Interviewer: What is the target, and where does the binder sit?

Designer: It is a bacteriocin immunity protein from Enterococcus cecorum, possibly just one domain. An antibody Fv sits on a mostly helical face, with aromatic side chains amid polar and charged ones. All structures and outcomes here are computed predictions, and real binding may differ.

Interviewer: The target sequence is MHVHEVKNYIHQLYNLLIKRKNESTAIYDITDCLFQVYQKVELVKNPEMMISALSNYIYVVSLNGRVQYSKEEANIISKIAQSGNAAGLNVKYRSDYTDKSQFYSFIERIPYREQKR

The starting Fv is VH: EVQLQESGPSLVKPSQTLSLTCSVTGDSIAKGPWSWIRKFPGNKLEYMGYISSDGSTYYHPSLKSRISITRDTSKNQHYLQLSSVTTEDTATYYCANFFLDYWGEGTLVTVSA VL: DIVLTQSPATLSVTPGDSVSLSCRASQSVGRDLHWYQQKSHESPRLLIKYASSLDSGIPSRFSGSGSGTDFTLSINSVETEDFGMYFCQQDRSSPITFGGGTKLEIK

Modelled complex:
Amino acid sequence: MHVHEVKNYIHQLYNLLIKRKNESTAIYDITDCLFQVYQKVELVKNPEMMISALSNYIYVVSLNGRVQYSKEEANIISKIAQSGNAAGLNVKYRSDYTDKSQFYSFIERIPYREQKR
Amino acid sequence: EVQLQESGPSLVKPSQTLSLTCSVTGDSIAKGPWSWIRKFPGNKLEYMGYISSDGSTYYHPSLKSRISITRDTSKNQHYLQLSSVTTEDTATYYCANFFLDYWGEGTLVTVSA
Amino acid sequence: DIVLTQSPATLSVTPGDSVSLSCRASQSVGRDLHWYQQKSHESPRLLIKYASSLDSGIPSRFSGSGSGTDFTLSINSVETEDFGMYFCQQDRSSPITFGGGTKLEIK
Repeated sequence: MHVHEVKNYIHQLYNLLIKRKNESTAIYDITDCLFQVYQKVELVKNPEMMISALSNYIYVVSLNGRVQYSKEEANIISKIAQSGNAAGLNVKYRSDYTDKSQFYSFIERIPYREQKR
Repeated sequence: EVQLQESGPSLVKPSQTLSLTCSVTGDSIAKGPWSWIRKFPGNKLEYMGYISSDGSTYYHPSLKSRISITRDTSKNQHYLQLSSVTTEDTATYYCANFFLDYWGEGTLVTVSA
Repeated sequence: DIVLTQSPATLSVTPGDSVSLSCRASQSVGRDLHWYQQKSHESPRLLIKYASSLDSGIPSRFSGSGSGTDFTLSINSVETEDFGMYFCQQDRSSPITFGGGTKLEIK
């Protein structure tokens, strides 16, 4: 399992999203979480679970924020989701897919975004 | 297209504080983490640190006691301050995005009495 | 800190030659190894990310290979605009570190 390939996908997606004009708070929330996972995925005991949580976060936050992705963005999101599926059957147990705190340690400050959670 | 430009004094005296500005055009600095890097004479590159979209920072451990990275989102600018400089801080200073995909033009700062 | 050792320090070639530049890490960086070009009086430019992924807009004569500790940047048929400094960089482990560079110069 090449967790390093998912870092390239996170990097690509981050750069595409940060370049968007007229962004919703959903985009800011997603880029915040991409940044956290990028820095931590090599350090955690179960990287595949973190990638799965990230994929679920992106999906639900995008849906709630009515985000429409380009073909390129959607393809990369799909690649990240496929990488999380390599974690096996346990990827489905996340209880709060919209909770940013799952990607932060207790000493880290979680960015607050206006309007919607 | 996002563009980065460093500015500030080209000459700083020892023991003073080096202060640089990174001006970002073509997008808002609120969107992502921004990095500072320096290149010493002899082509040695050193990553100095970043400021993230929420204003939190990371600093290279060797600089942590002397470095401050801040921002002003209303001016779309990031700032580097390096205190108590010596001639060993003479370098070309760059700002870049976090991933180091694109860099500013760089500005040479000489620390000399 | 992970030390990146680049070799050779200087490589003198004629346009049209094919070359390989080496970067060796003091411990494994997996595929978290990136290559930059810096020409005189310019800022660094990303060429290759994650060992082998060509960055957008970079000519296909550039390629990268390797994983773990040993990495290679290859240039097929060097062009005159390719002369300058080449740096490798890792972001597997904090702090981010760079190699000492390889100067590619005209023979």

Numbering is sequential along each chain. H: and L: mark the binder's heavy and light chains, and unprefixed residues are the target's. What happens to binding if we go with H:lysine 31 to arginine and H:phenylalanine 99 to methionine?

Designer: It is predicted to get much weaker, with no reliable pose. H:Lys31 in CDR-H1 forms a salt bridge with Glu23, and H:Phe99 in CDR-H3 nestles against His11, Tyr14 and Tyr38. Arginine keeps the charge, but methionine may fit those rings poorly.

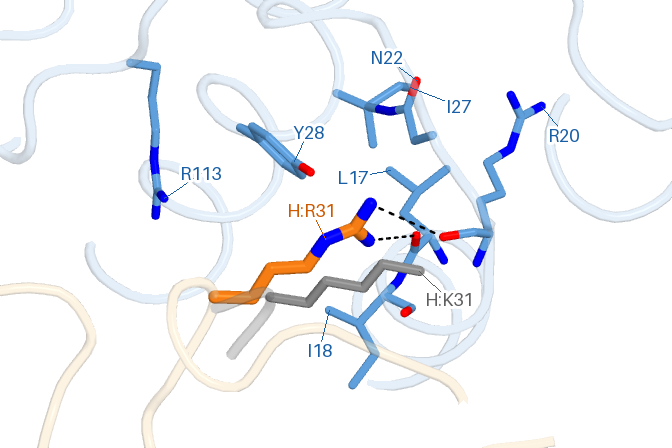
H:lysine 31 to arginine near Ile18, Arg20 and Tyr28, with old side chains gray, new ones orange and target residues blue. Throughout, dashed lines are the polar contacts of just the one model drawn; only those that persist from model to model count as bonds in the text.

Interviewer: Give a verdict on H:glycine 32 to isoleucine, H:proline 33 to serine and H:tyrosine 50 to proline: tighter, looser or the same?

Designer: Looser, as modelled, and the pose shifts. H:Ile32 reaches Tyr14 and Phe35, but position 33 nearly lets go of Phe35. In CDR-H2, position 50 loses both Phe35 and its hydrogen bond to Gln39.

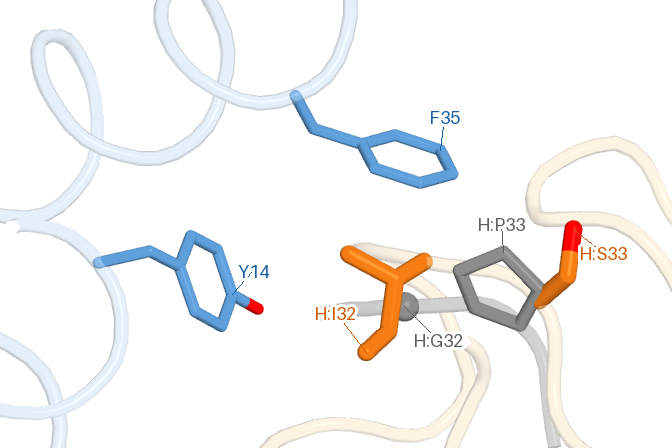
H:glycine 32 to isoleucine and H:proline 33 to serine beside Tyr14 and Phe35, with the old binder laid onto the new pose.

Interviewer: True or false: the candidate with H:aspartate 54 to methionine, L:aspartate 32 to isoleucine and L:tyrosine 50 to glutamine binds less tightly than the running best.

Designer: True, it is expected to bind far less tightly, and no dependable pose emerges. H:Asp54 touches Pro111, and L:Asp32 pairs with Lys7. L:Tyr50 in CDR-L2 spans Lys7, Asn8, His11 and Tyr38, which glutamine probably cannot match.

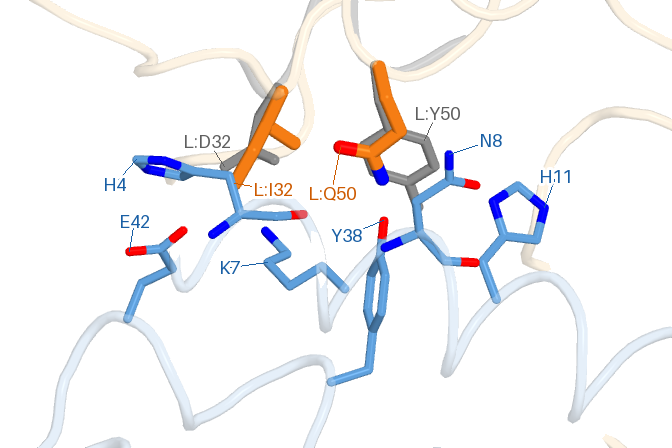
L:tyrosine 50 to glutamine and L:aspartate 32 to isoleucine near Lys7, His11 and Tyr38, laid onto the earlier pose.

Interviewer: How is binding affected by H:tyrosine 50 to serine and H:phenylalanine 98 to proline?

Designer: Very negatively, in the prediction, leaving the pose uncertain. Both original rings lie against Phe35 and contact Gln39. Proline may also distort the backbone of the short CDR-H3.

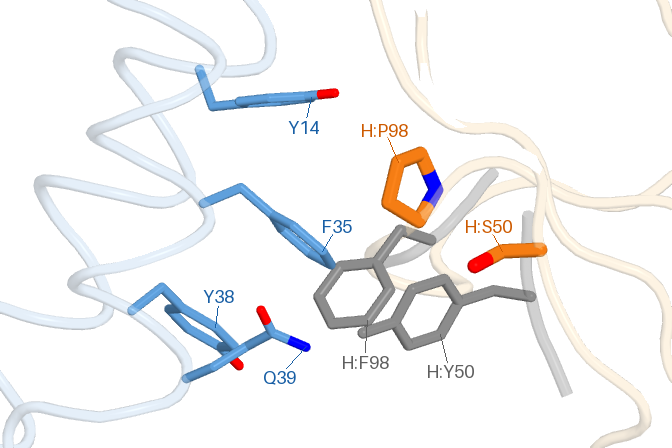
H:phenylalanine 98 to proline and H:tyrosine 50 to serine near Phe35, Tyr38 and Gln39.

Interviewer: Give me a call on H:proline 33 to arginine, L:arginine 31 to asparagine and L:aspartate 32 to tyrosine: keep, cut or indifferent?

Designer: Cut; predicted binding falls sharply, without a convincing pose. A long, charged arginine seems ill suited to proline's place against Phe35. In CDR-L1, L:Arg31 touches His4, and tyrosine at 32 may crowd Lys7 and Glu42.

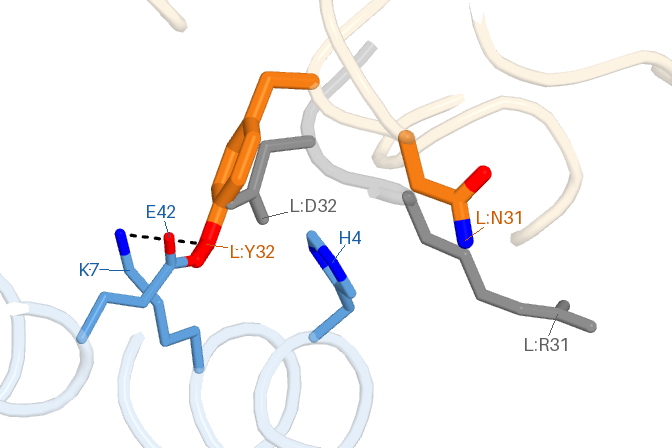
L:aspartate 32 to tyrosine and L:arginine 31 to asparagine near His4, Lys7 and Glu42.

Interviewer: What happens with H:glycine 32 to valine and L:tyrosine 50 to valine?

Designer: Computed binding gets much weaker, and the Fv finds no clear placement. H:Gly32 only grazes Tyr14 and Ile18. At L:50, valine lacks both tyrosine's reach and the hydroxyl for bonding to His11 and Tyr38.

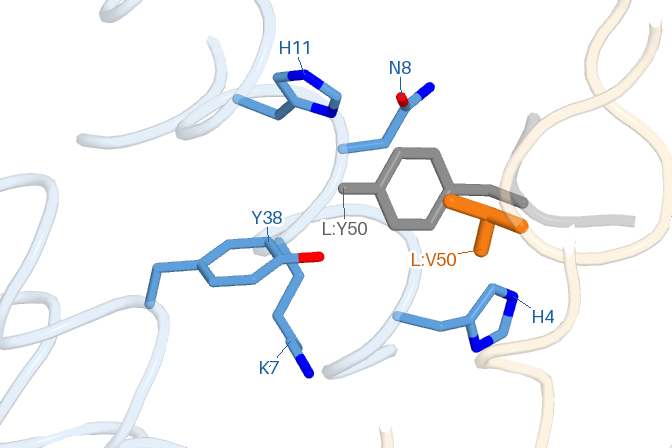
L:tyrosine 50 to valine near Lys7, Asn8, His11 and Tyr38.

Interviewer: Your verdict on H:aspartate 27 to glutamate and H:alanine 30 to valine?

Designer: About the same predicted binding, so neither stays. These CDR-H1 positions go from glancing contacts to packing on Ile18 and a backbone hydrogen bond to Arg113, respectively. H:Lys31 loses its Glu23 salt bridge, perhaps cancelling the gain.

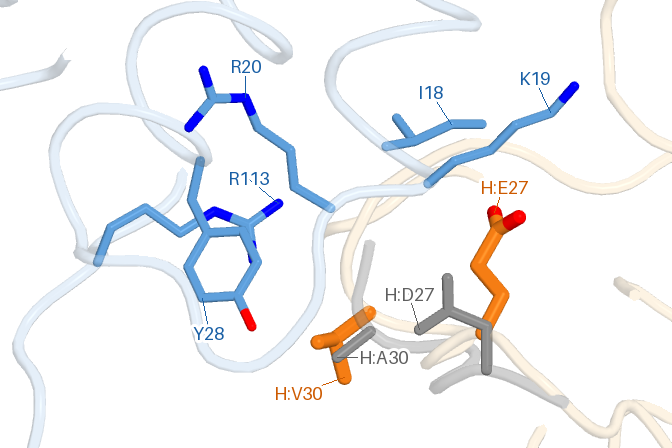
H:aspartate 27 to glutamate and H:alanine 30 to valine near Ile18 and Arg113.

Interviewer: True or false: H:phenylalanine 98 to tyrosine with L:tyrosine 50 to glutamine binds less tightly than the running best.

Designer: True, according to the prediction. H:Tyr98 keeps Phe35 and Tyr38 but loses Gln39. L:Gln50 still touches Asn8 and hydrogen-bonds to Tyr38, yet gives up Lys7 and His11, suggesting that an amide only partly replaces the ring.

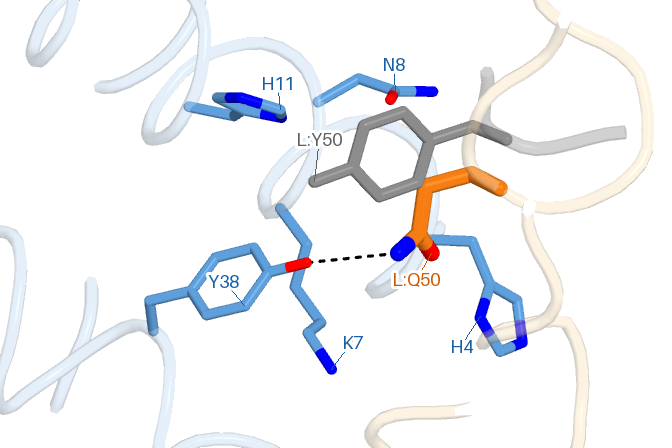
L:tyrosine 50 to glutamine near Lys7, Asn8, His11 and Tyr38.

Interviewer: How is binding affected by H:serine 53 to arginine, H:aspartate 101 to alanine and L:arginine 92 to leucine?

Designer: It is expected to suffer badly, with no trustworthy pose. H:Ser53 hydrogen-bonds to Asp32 and Arg113, H:Asp101 does so to His11 and Asn15, and L:Arg92 in CDR-L3 pairs with Glu42. Alanine and leucine side chains cannot make such bonds.

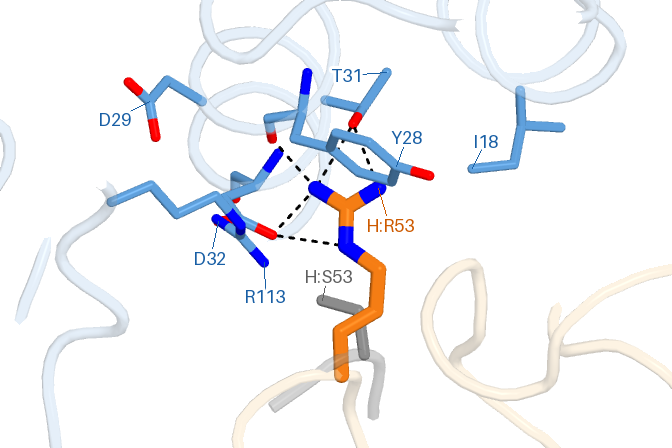
H:serine 53 to arginine near Tyr28, Asp32 and Arg113.

Interviewer: Keep, cut or indifferent on H:serine 52 to glycine, H:serine 53 to tyrosine and H:phenylalanine 99 to leucine?

Designer: Cut; modelled binding drops steeply and the pose is unresolved. H:Ser52 merely brushes Phe35. Tyrosine may be too bulky beside Asp32, while leucine removes the flat ring facing His11, Tyr14 and Tyr38.

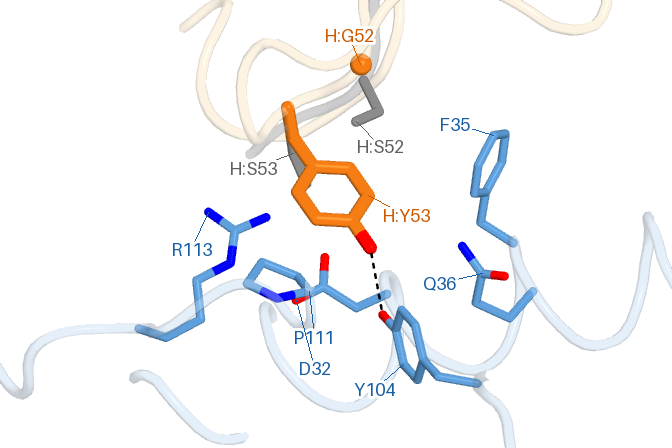
H:serine 53 to tyrosine and H:serine 52 to glycine near Asp32, Phe35 and Arg113.

Interviewer: What happens if we go with H:aspartate 101 to glutamate and L:serine 53 to threonine?

Designer: Nothing really; predicted binding is roughly unchanged. The longer acid keeps the hydrogen bonds to His11 and Asn15, while threonine drops serine's bond to Asn8. The starting design remains the running best.

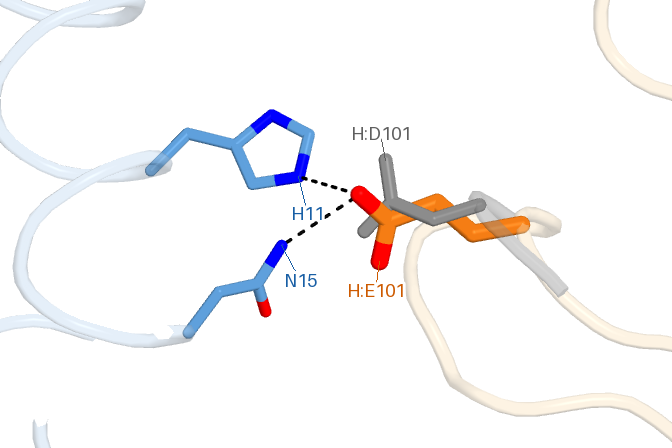
H:aspartate 101 to glutamate beside His11 and Asn15.

Interviewer: Tighter, looser or the same for H:serine 52 to leucine and L:arginine 31 to histidine?

Designer: Tighter, as computed, so both carry forward. Leucine turns a faint touch on Phe35 into packing, plausibly a better hydrophobic match, although H:Tyr50 loses that contact. Histidine rests against His4 as arginine does. Their contributions cannot be separated.

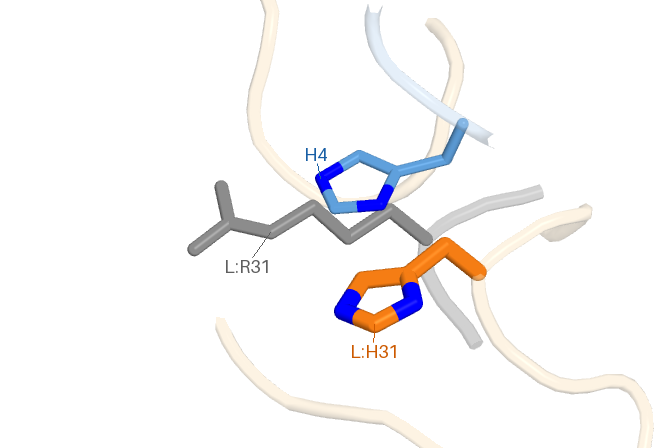
L:arginine 31 to histidine beside His4.

Interviewer: True or false: H:phenylalanine 99 to arginine with H:aspartate 101 to glutamine binds less tightly than the new running best.

Designer: True, far less tightly in the prediction, with no credible pose. This candidate puts a positive charge in phenylalanine's place among the target's rings and neutralizes the acid bonding to His11 and Asn15. Either could be responsible.

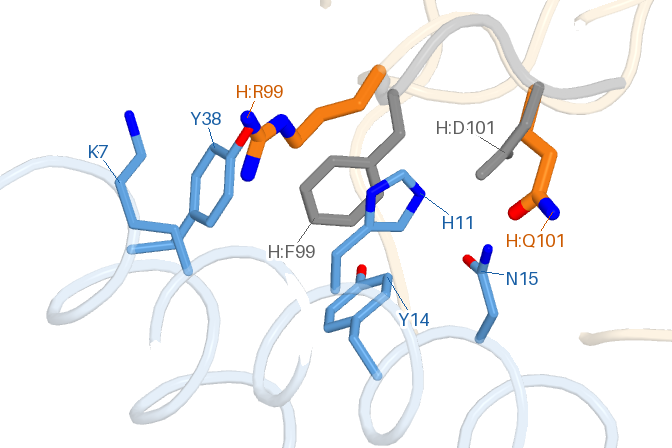
H:phenylalanine 99 to arginine and H:aspartate 101 to glutamine near His11, Tyr14, Asn15 and Tyr38, laid onto the earlier pose.

Interviewer: How is binding affected by L:glycine 30 to asparagine, L:aspartate 32 to serine and L:serine 53 to threonine?

Designer: Positively, as modelled, and all three join the running best. Aspartate pairs with Lys7 but sits near the like-charged Glu42. Neutral serine hydrogen-bonds to both, probably easing repulsion, while L:Asp91 takes over the salt bridge. L:Asn30 adds a bond to Glu42 where glycine has no lasting contact, and threonine again loses the Asn8 bond.

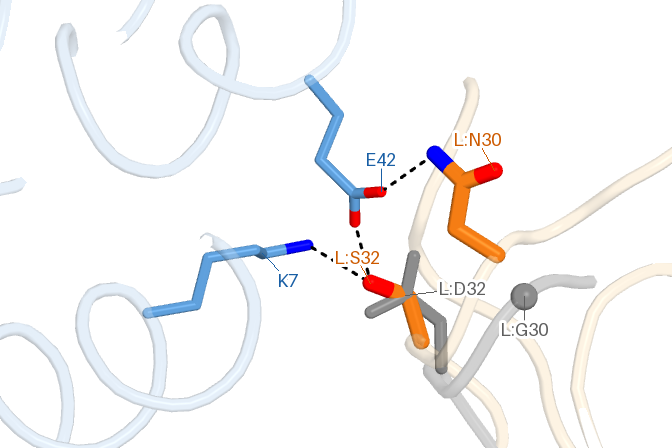
L:aspartate 32 to serine and L:glycine 30 to asparagine beside Lys7 and Glu42.

Interviewer: Your call on H:phenylalanine 98 to tyrosine, L:lysine 49 to histidine and L:serine 93 to arginine?

Designer: Cut; expected binding worsens. Tyrosine trades packing on Gln39 for a hydrogen bond, and arginine gains packing on Leu43. Framework position 49 only skims Asn8 either way. These contacts don't explain the decline.

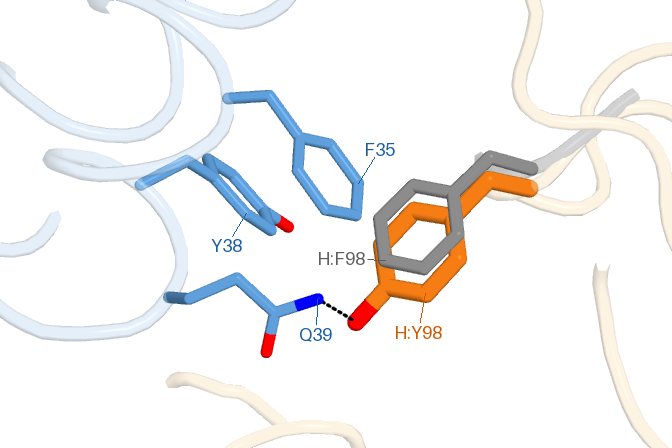
H:phenylalanine 98 to tyrosine near Phe35, Tyr38 and Gln39.

Interviewer: What happens with L:valine 29 to isoleucine, L:tyrosine 50 to leucine and L:arginine 92 to serine?

Designer: Binding is predicted to get much weaker. Leucine keeps Lys7 and Asn8 but loses His11 and Tyr38, consistent with a need for tyrosine's hydroxyl and ring. Serine gives up arginine's packing on Glu42, and position 29 loses its faint touch there.

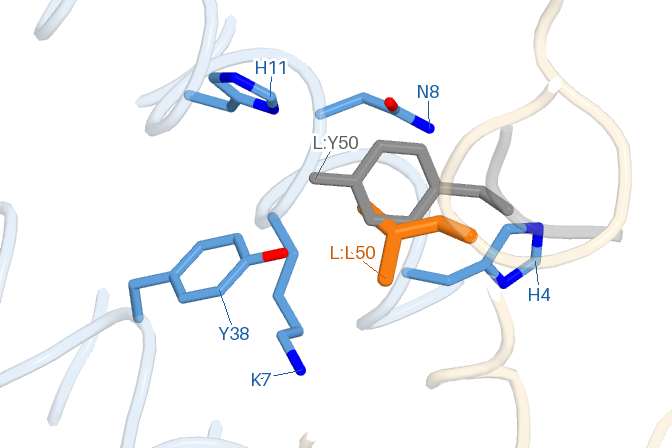
L:tyrosine 50 to leucine near Lys7, Asn8, His11 and Tyr38.

Interviewer: Give a verdict on H:isoleucine 29 to aspartate and H:proline 33 to valine.

Designer: Tighter in the prediction, so both are kept. Aspartate hydrogen-bonds to Tyr28, where isoleucine makes no lasting contact. Valine stays against Phe35 and, unlike proline, has a backbone NH. That may explain why position 33 takes over H:Gly32's backbone bond to Tyr14.

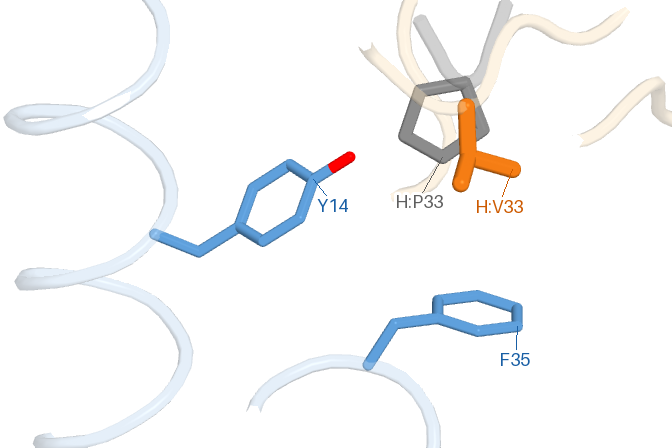
H:proline 33 to valine beside Tyr14 and Phe35.

Interviewer: True or false: H:aspartate 54 to serine, H:serine 56 to asparagine and H:phenylalanine 98 to glycine together bind less tightly than the running best.

Designer: False; this candidate is expected to bind more tightly, and all three stay. Position 54 swaps Arg109 and Pro111 for a backbone bond to Asp32, and H:Asn56 just reaches Arg109. Glycine surrenders the ring's packing on Phe35, Tyr38 and Gln39, but H:Leu52 gains Asp32 and Gln36, and H:Val33 gains packing on Tyr14. Shedding a ring and a charge may let CDR-H2 settle closer to the acidic Asp32.

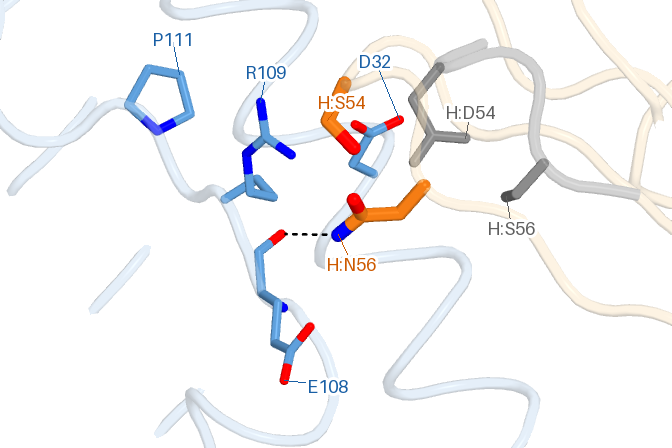
H:aspartate 54 to serine and H:serine 56 to asparagine near Asp32, Arg109 and Pro111.

Interviewer: Which design is best overall?

Designer: That last candidate, with a confidently modelled interface and far better predicted binding than the start. Its sequence is VH: EVQLQESGPSLVKPSQTLSLTCSVTGDSDAKGVWSWIRKFPGNKLEYMGYILSSGNTYYHPSLKSRISITRDTSKNQHYLQLSSVTTEDTATYYCANGFLDYWGEGTLVTVSA VL: DIVLTQSPATLSVTPGDSVSLSCRASQSVNHSLHWYQQKSHESPRLLIKYASTLDSGIPSRFSGSGSGTDFTLSINSVETEDFGMYFCQQDRSSPITFGGGTKLEIK

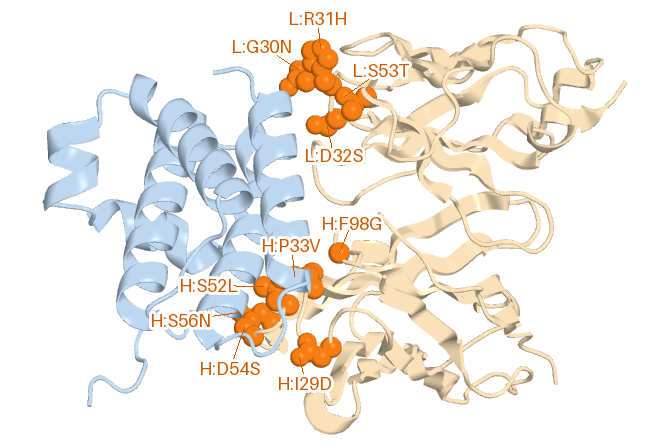
The final complex, with the target pale blue, the binder pale orange and side chains that differ from the start as orange spheres.

Interviewer: What does this target want from a binder?

Designer: The predictions favor aromatic anchors at H:Phe99 and L:Tyr50, facing His11 and Tyr38, with H:Val33 and H:Leu52 as hydrophobic cover for Phe35. Around them, they favor small polar residues: H:Ser53 and H:Ser54 at Asp32, and L:Asn30 and L:Ser32 at Glu42. Acids suit H:29 by Tyr28, H:101 by His11 and Asn15, and L:91 by Lys7, while L:Arg92 complements Glu42.

They argue against replacing either anchor, putting bulk at H:32 or H:53, or leaving an acid beside Glu42. At H:98, glycine appears in the best design, whereas tyrosine and proline appear only in candidates predicted to be weaker. Because every candidate combines mutations, each single preference is an inference.